# Nanobody swaps against a Bacteroidales histidine phosphatase family protein

Target, a histidine phosphatase family protein from Bacteroidales: MTLYIVRHGQTKENVIRMLQGHMPGNLTELGKDQVRKTAEDLAKRNIRFKCIVSSDLKRAMDSAKIIADRLNLPVVPMTMLRERDWGTYTGTPLSEARDKFYKNGKWDFPLTEHPAETEDQILQRAKMAIAKLSELYPDDNIIVVTHGQFARNMFAANANCSYKEIESFANAEVRLLQK

Starting nanobody, numbered sequentially: QVQLVESGGGLVQAGGSLRLSCAASGLTSDNYVVAWFRRAPGKEREFVAAIVLSSGETWYADSVKGRFTISRDHAKNTVSLQMNSLRPEDTAVYYCAAVPYREGIDDDLENWFPYWGQGTRVTVSA

Predicted complex (target, then binder):
């Protein structure tokens, strides 16, 4: 199994530096163009892709549909590929959340009725996603459309290291993950 | 240095209108997005509207679409928020923010340095 991990294109929420989490999100025109260029790059690789598996959040699905249109591939939604859940703090400005809750290199969110996903929880979900994809597509090349924090955690899970050792994803960036 | 000063807040009855202004100084180019956020009592700050200074493109939260209009006065270096058909749930402190606009935005949550105004209070009575 070979995974082609794609972060969705730029969103308006990225531009204004919001904690997106499980928000649907809206691609900018630049974001759409970024994904079109990524789709063209993937087409030029002369790889037989089985399908696109995408986070079901709108920004990921919209990116996946752009790639699917260029490559003539089916899109399979998978909620397990969603971004880190920021819980109650979803949709707040990153600067405000950081000033309140980011201390000593760690997020220290208060407990609420809808808590933020912890670093251990997102890493475990990434391990489960890789295992599930391996079960469904054991001998296939798969395009996976997901989010920045989750993509880093997929690579961290595969390398058995901290996500902080994995370089941040640019919007619409593609990285190869081979199990 | 970038400085943002909000004005135009006040008390208004439901269904009324207000116009907020954000005086922006120290912006050395049009490579910014200027945005309005609001904080209702007991809540976190939420997005309201934005304008991309270089293109004039505008963005709105779903809760304010069709009621609020963001615009720029290039000559006065101000960004305005026209708020129509106001509702009690629009009661909040409104903040202006300026964010550098650049391509290839990194997902590194530790690299953030926004410019914020001090806020202007809007109260919408029933």
């Amino acid at each position: 199994m070979t995974l082609y991990i794609v972060r969705h294109g730029q969103t308006k929420e990225n531009v204004i530096r919001m904690l997106q989490g499980h928000m649907p999100g809206n691609l900018t025109e630049l974001g759409k163009d970024q994904v079109r260029k990524t789709a063209e790059d993937l087409a030029k690789r002369n790889i037989r892709f089985k399908c696109i598996v995408s986070s079901d959040l709108k920004r990921a699905m919209d990116s996946a549909k752009i790639i699917a249109d260029r490559l003539n591939l089916p899109v399979v939604p998978m909620t397990m590929l969603r971004e880190r859940d920021w819980g109650t703090y979803t949709g707040t400005p990153l600067s405000e959340a950081r000033d309140k809750f980011y201390k000593n290199g760690k997020w220290d969110f208060p407990l609420t009725e809808h808590p933020a996903e912890t670093e251990d929880q997102i890493l475990q979900r990434a391990k489960m996603a890789i295992a599930k994809l391996s079960e469904l597509y054991p001998d296939d090349n798969i395009i996976v459309v997901t989010h920045g924090q989750f993509a880093r955690n997929m690579f961290a899970a595969n390398a058995n290291c901290s996500y902080k050792e994995i370089e941040s994803f640019a919007n619409a960036e593609v990285r190869l993950l081979q199990k | 240095q970038v400085q943002l000063v909000e004005s135009g807040g006040g008390l208004v009855q439901a269904g009324g209108s207000l116009r907020l202004s954000c005086a922006a100084s120290g912006l050395t180019s049009d490579n910014y997005v200027v945005a309005w956020f609001r904080r209702a009592p007991g809540k976190e700050r939420e997005f309201v509207a934005a304008i991309v200074l270089s293109s004039g493109e505008t963005w709105y939260a779903d809760s304010v679409k069709g009621r609020f209009t963001i615009s720029r006065d290039h000559a006065k270096n101000t960004v305005s928020l026209q708020m129509n058909s106001l509702r009690p749930e629009d009661t909040a402190v409104y903040y202006c923010a300026a964010v550098p606009y650049r391509e290839g935005i990194d997902d590194d949550l530790e690299n953030w340095f926004p410019y914020w105004g001090q806020g202007t209070r809007v109260t919408v009575s029933a």

All structures and outcomes here are computed predictions, untested by experiment.

## 1. W112→E

Q: Binder W112, in CDR3, rests against target R17, L94 and S95. I'm curious: does W112→E hold the target more firmly than the starting design does?

A: Yes, far more firmly in the prediction, and this candidate becomes the reference. E112 hydrogen-bonds through its backbone to target R17, while binder F113 and P114 settle against target S95 and R17, respectively. A flexible acid plausibly suits the arginine's surroundings better than a bulky ring.

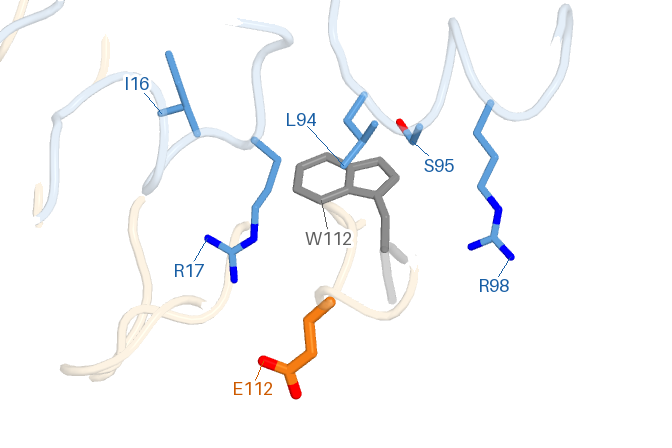
W112→E, old side chain gray and new orange, with target I16, R17, L94, S95 and R98 in blue. In every panel, a dashed line is a polar contact in that particular model; the description keeps to bonds found in a majority of the models.

## 2. W59→E

Q: In CDR2, W59 covers target K12, V15, I16 and T28. How does W59→E change affinity?

A: It probably lowers it sharply. No reliable bound arrangement emerges, so new contacts cannot be read. Glutamate presumably cannot replace the ring's broad nonpolar face.

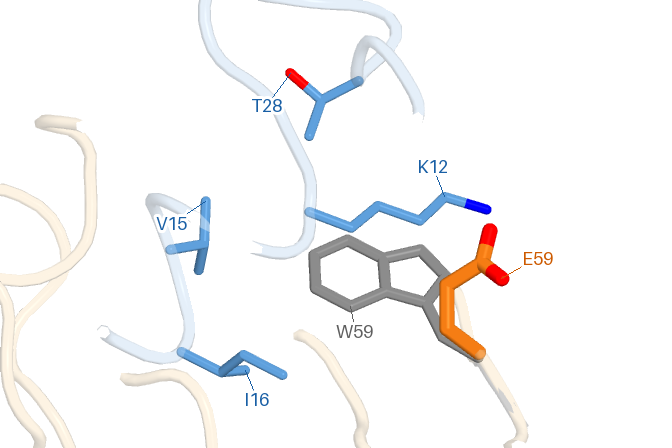
W59→E, laid onto the reference pose, with target K12, V15, I16 and T28.

## 3. D108→N + P114→D

Q: In CDR3, D108 grazes target S168 and P114 leans on target R17. If built, would D108→N + P114→D outbind the reference?

A: Probably not; it is predicted to fall short. N108 still grazes S168, and D114 hydrogen-bonds to target S95, while binder E112 and F113 lose contacts. Neither swap can be blamed separately.

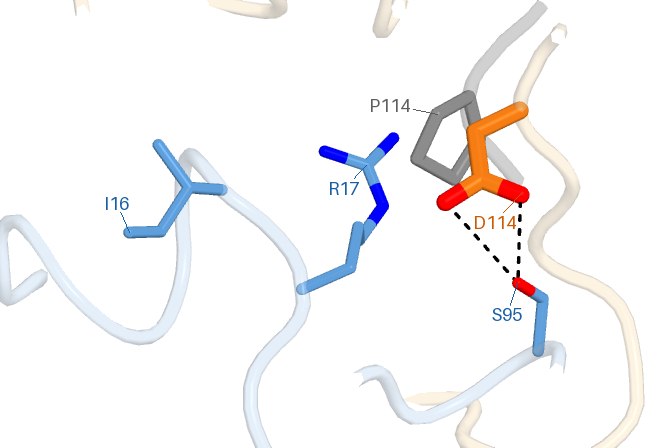
P114→D with target I16, R17 and S95.

## 4. E103→D

Q: E103, in CDR3, lies against target L30. Does E103→D give a firmer hold?

A: No, the modelled hold is much weaker. D103 only brushes target L30 and Q34. Charge is unchanged, which suggests that the side chain's fit matters here.

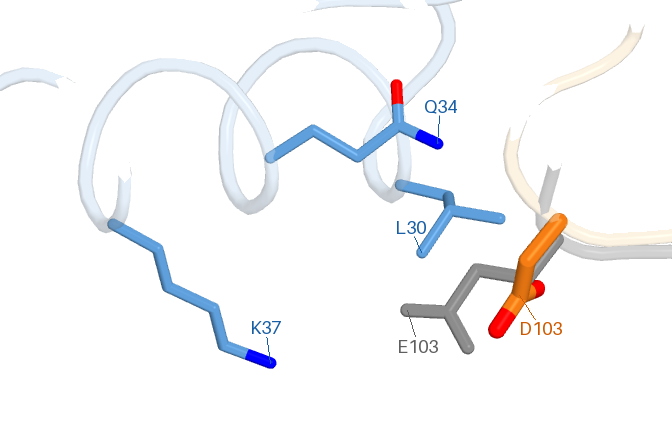
E103→D with target L30, Q34 and K37.

## 5. D107→S

Q: D107, in CDR3, touches target G148 and S168 and hydrogen-bonds with target Q149 and F169. What does D107→S do to affinity?

A: It is expected to lower it. S107 keeps no stable target contact, probably because a short hydroxyl cannot replace the carboxylate's bonds to the target backbone.

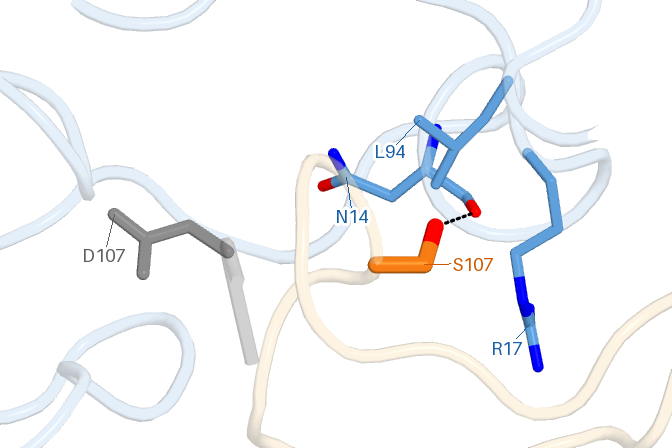
D107→S, the old binder laid onto the new pose, with target N14, R17 and L94.

## 6. E103→L

Q: Would E103→L, making the binder's contact with target L30 nonpolar, beat the reference?

A: Probably not; predicted binding falls far short. L103 leaves L30 and merely skims target Q10. Binder W59 loses target V15, and binder D107 nears the like-charged target E83. A branched nonpolar residue apparently seats the loop poorly.

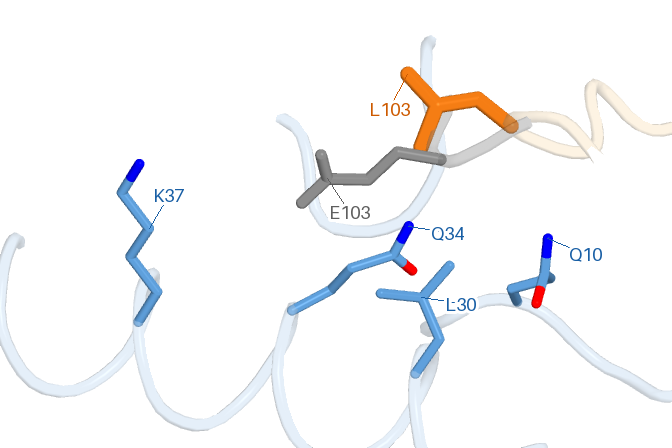
E103→L with target Q10, L30, Q34 and K37.

## 7. E103→S + P114→L

Q: Binder E103 meets target L30, and binder P114 meets target R17. Is the target held more tightly with E103→S + P114→L?

A: No, far less tightly, as computed. L114 retains R17, but S103 scarcely reaches target Q10, L30 and Q34. Binder D107 gains a salt bridge to target R7 yet approaches target E83. Lost L30 packing would fit the earlier results, though neither swap is isolated.

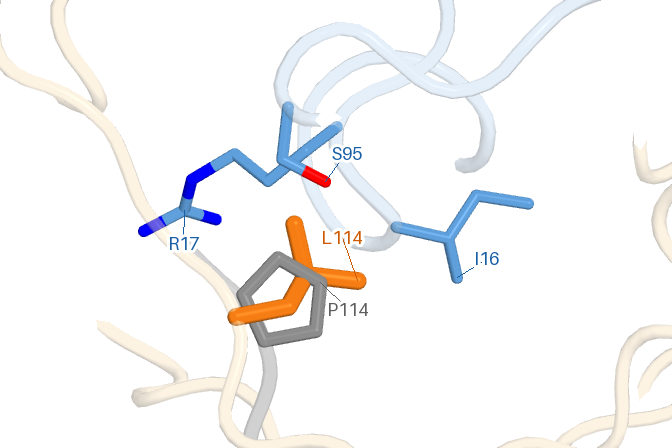
P114→L with target I16, R17 and S95.

## 8. P114→A

Q: How does P114→A, replacing the binder proline beside target R17, affect affinity?

A: It probably raises it, and this candidate is the new reference. A114 only grazes target S95, but binder R45, D107 and L109 gain contacts with target E96, Q149 and W86, respectively. A small, uncharged residue may let the loop resettle. Binder E112 and F113 lose the same contacts as in candidates 3 and 7, so those losses alone hardly explain the earlier setbacks.

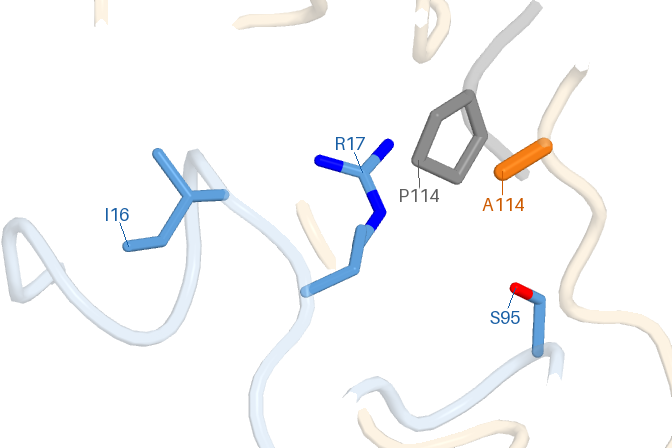
P114→A with target I16, R17 and S95.

## 9. G104→N + D106→G

Q: In CDR3, G104 has no lasting contact, while D106 touches target S168. Would G104→N + D106→G bind better than the reference?

A: Most likely, yes, by the prediction, and both swaps join the reference. N104 rests on target A170 and hydrogen-bonds to the backbone of target N171. G106 skims target R7, S168 and F169. The new bond, glycine's flexibility, or both may be responsible.

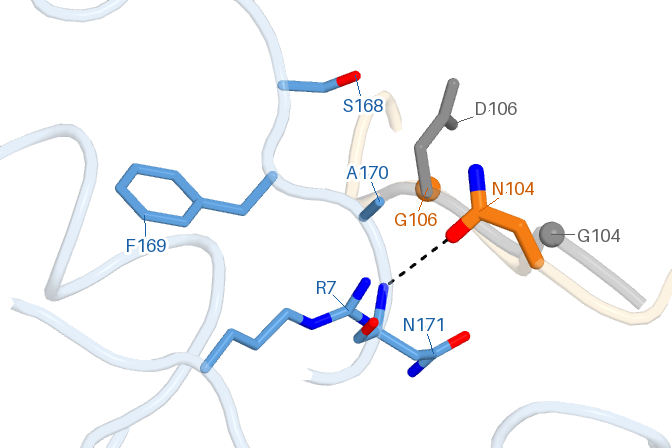
G104→N + D106→G with target R7, S168, F169, A170 and N171.

## 10. V99→D

Q: V99, in CDR3, sits against target R17. Does V99→D tighten the grip?

A: No, the predicted grip is far looser, although D99 forms a salt bridge with R17. Binder F37 also loses target I16. Stripping water from the acid may cost more than the charge pairing repays.

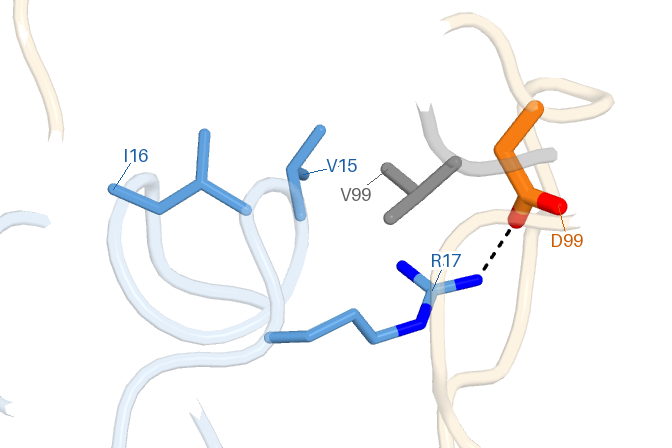
V99→D with target V15, I16 and R17.

## 11. D107→Y

Q: Binder D107 touches target G148, R152 and S168 and bonds to the target backbone at Q149 and F169. How does D107→Y alter affinity?

A: Predicted affinity drops. Y107 contacts target E83, G148 and Q149, but hydrogen-bonds only through its own backbone, and binder D108 loses its salt bridge to R152. Like serine, tyrosine seems unable to reproduce aspartate's anchoring.

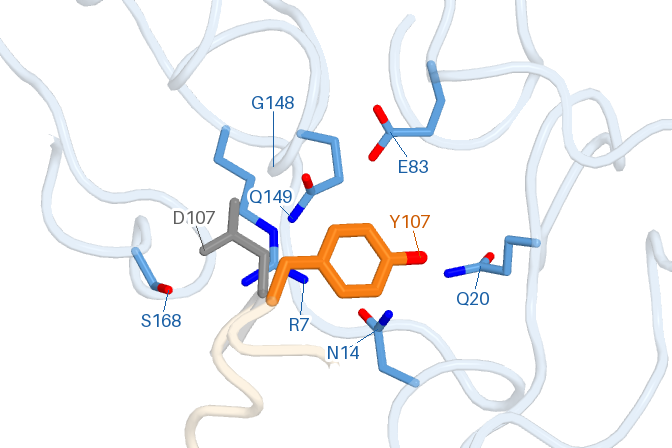
D107→Y with target residues including E83, G148, Q149 and S168.

## 12. W59→V + I105→L

Q: Binder W59 spans target K12, V15, I16 and T28; I105, in CDR3, touches target N14 and R17, its backbone bonding to target R7 and N171. Would W59→V + I105→L outdo the reference?

A: Probably not; computed binding is much weaker. V59 keeps only K12, while L105 adds target Q10 and loses the N171 bond. Losing tryptophan's coverage is a plausible cause, but either swap could contribute.

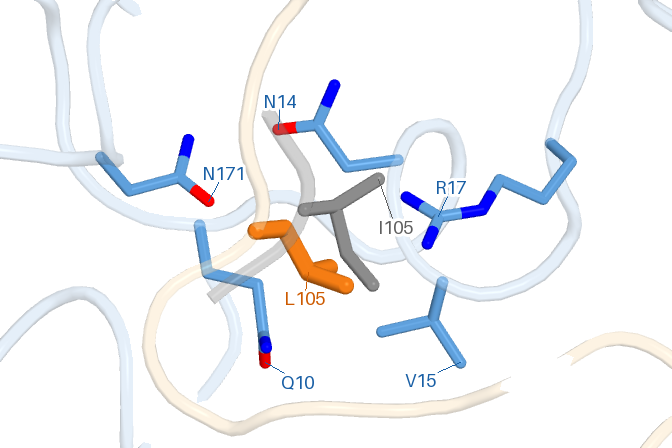
I105→L with target Q10, N14, V15, R17 and N171.

## 13. E103→N + L109→F

Q: Binder E103 touches target L30, its backbone bonding to target Q10 and Q34. L109, in CDR3, nestles among target W86, L94, W107 and Q149. Does E103→N + L109→F bind more firmly?

A: No, about as firmly in the prediction, so the reference stays. N103 preserves glutamate's contacts, and F109 keeps leucine's while adding target Y102 and a backbone bond to target R98. Both swaps may be tolerated, or their effects may cancel.

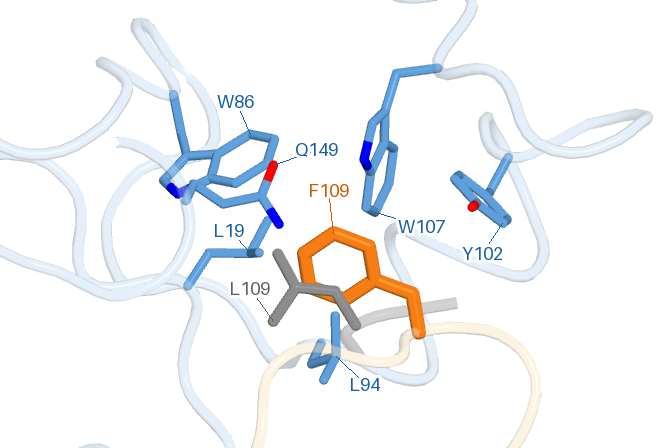
L109→F with target L19, W86, L94, Y102, W107 and Q149.

## 14. P100→E

Q: The backbone of P100, in CDR3, hydrogen-bonds to target R17. How does P100→E change affinity?

A: It is expected to lower it greatly. E100 keeps that bond, so its own contacts do not explain the drop, though binder E44 loses target Y89 and T92. Proline's rigidity may support the loop's shape.

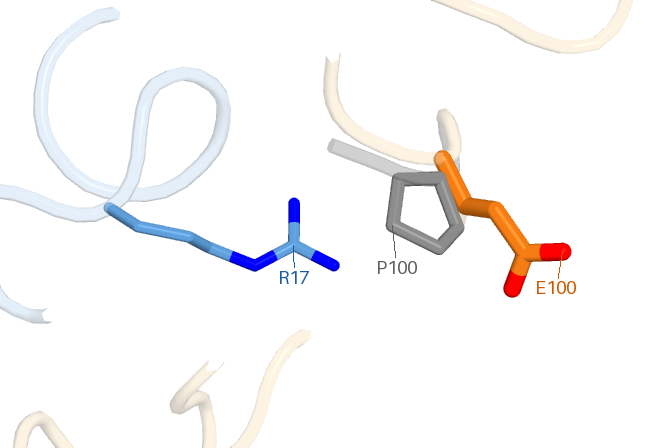
P100→E with target R17.

## 15. E103→N + D108→P

Q: Binder E103 contacts target Q10, L30 and Q34, and binder D108 forms a salt bridge with target R152. If made, would E103→N + D108→P beat the reference?

A: Probably not; modelled binding is weaker. N103 again keeps its contacts, while P108 trades the salt bridge for packing against target L94 and Q149. That trade or a stiffer backbone may hurt, though asparagine could share the blame.

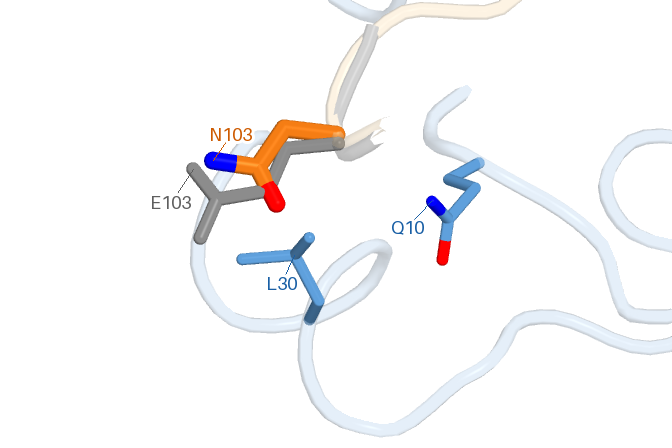
E103→N with target Q10 and L30.

## 16. N104→F + N111→E

Q: In CDR3, N104 engages target A170 and N171, while N111 brushes target R98. Does N104→F + N111→E strengthen the hold?

A: No, the predicted hold is far weaker, with no dependable placement of the binder. Phenylalanine cannot make asparagine's side-chain hydrogen bond, but the added charge may also matter.

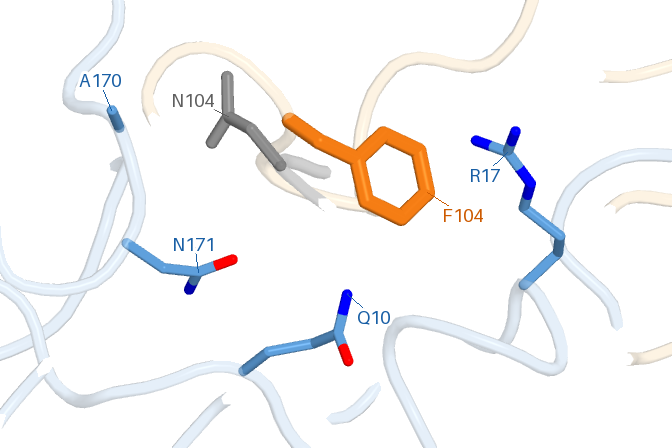
N104→F with target Q10, R17, A170 and N171.

## What this target wants from a binder

Candidate 9 ranks best overall. It carries G104→N + D106→G + W112→E + P114→A and is predicted to bind far better than the start.

Its sequence: QVQLVESGGGLVQAGGSLRLSCAASGLTSDNYVVAWFRRAPGKEREFVAAIVLSSGETWYADSVKGRFTISRDHAKNTVSLQMNSLRPEDTAVYYCAAVPYRENIGDDLENEFAYWGQGTRVTVSA

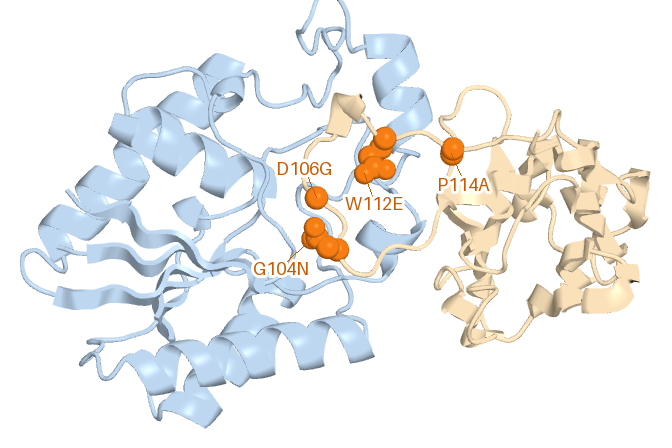
The final complex, target pale blue and binder pale orange, with side chains that differ from the start as orange spheres.

The predictions favor a broad aromatic at binder position 59, over target V15 and I16. Framework F37, F47 and W116 add packing around target I16, M18 and P93, and R39, E44 and R45 add salt bridges, though none of these six is varied.

CDR3 carries much of the interface. There the predictions favor nonpolar V99, rigid P100, a polar residue at 103 that still packs against target L30, and N104 together with G106. They also favor aspartates at 107 and 108, for the target's backbone and R152, and a sizeable hydrophobe at 109 among target W86, L94 and W107. Glutamate suits 112, where it ends up in a salt bridge with target R17, and small alanine suits 114.

They argue against shrinking binder W59, placing acids at 99 or 100, using aspartate or leucine at 103, and giving up D107's side-chain bonds. A new salt bridge or extra contact does not by itself mean stronger predicted binding.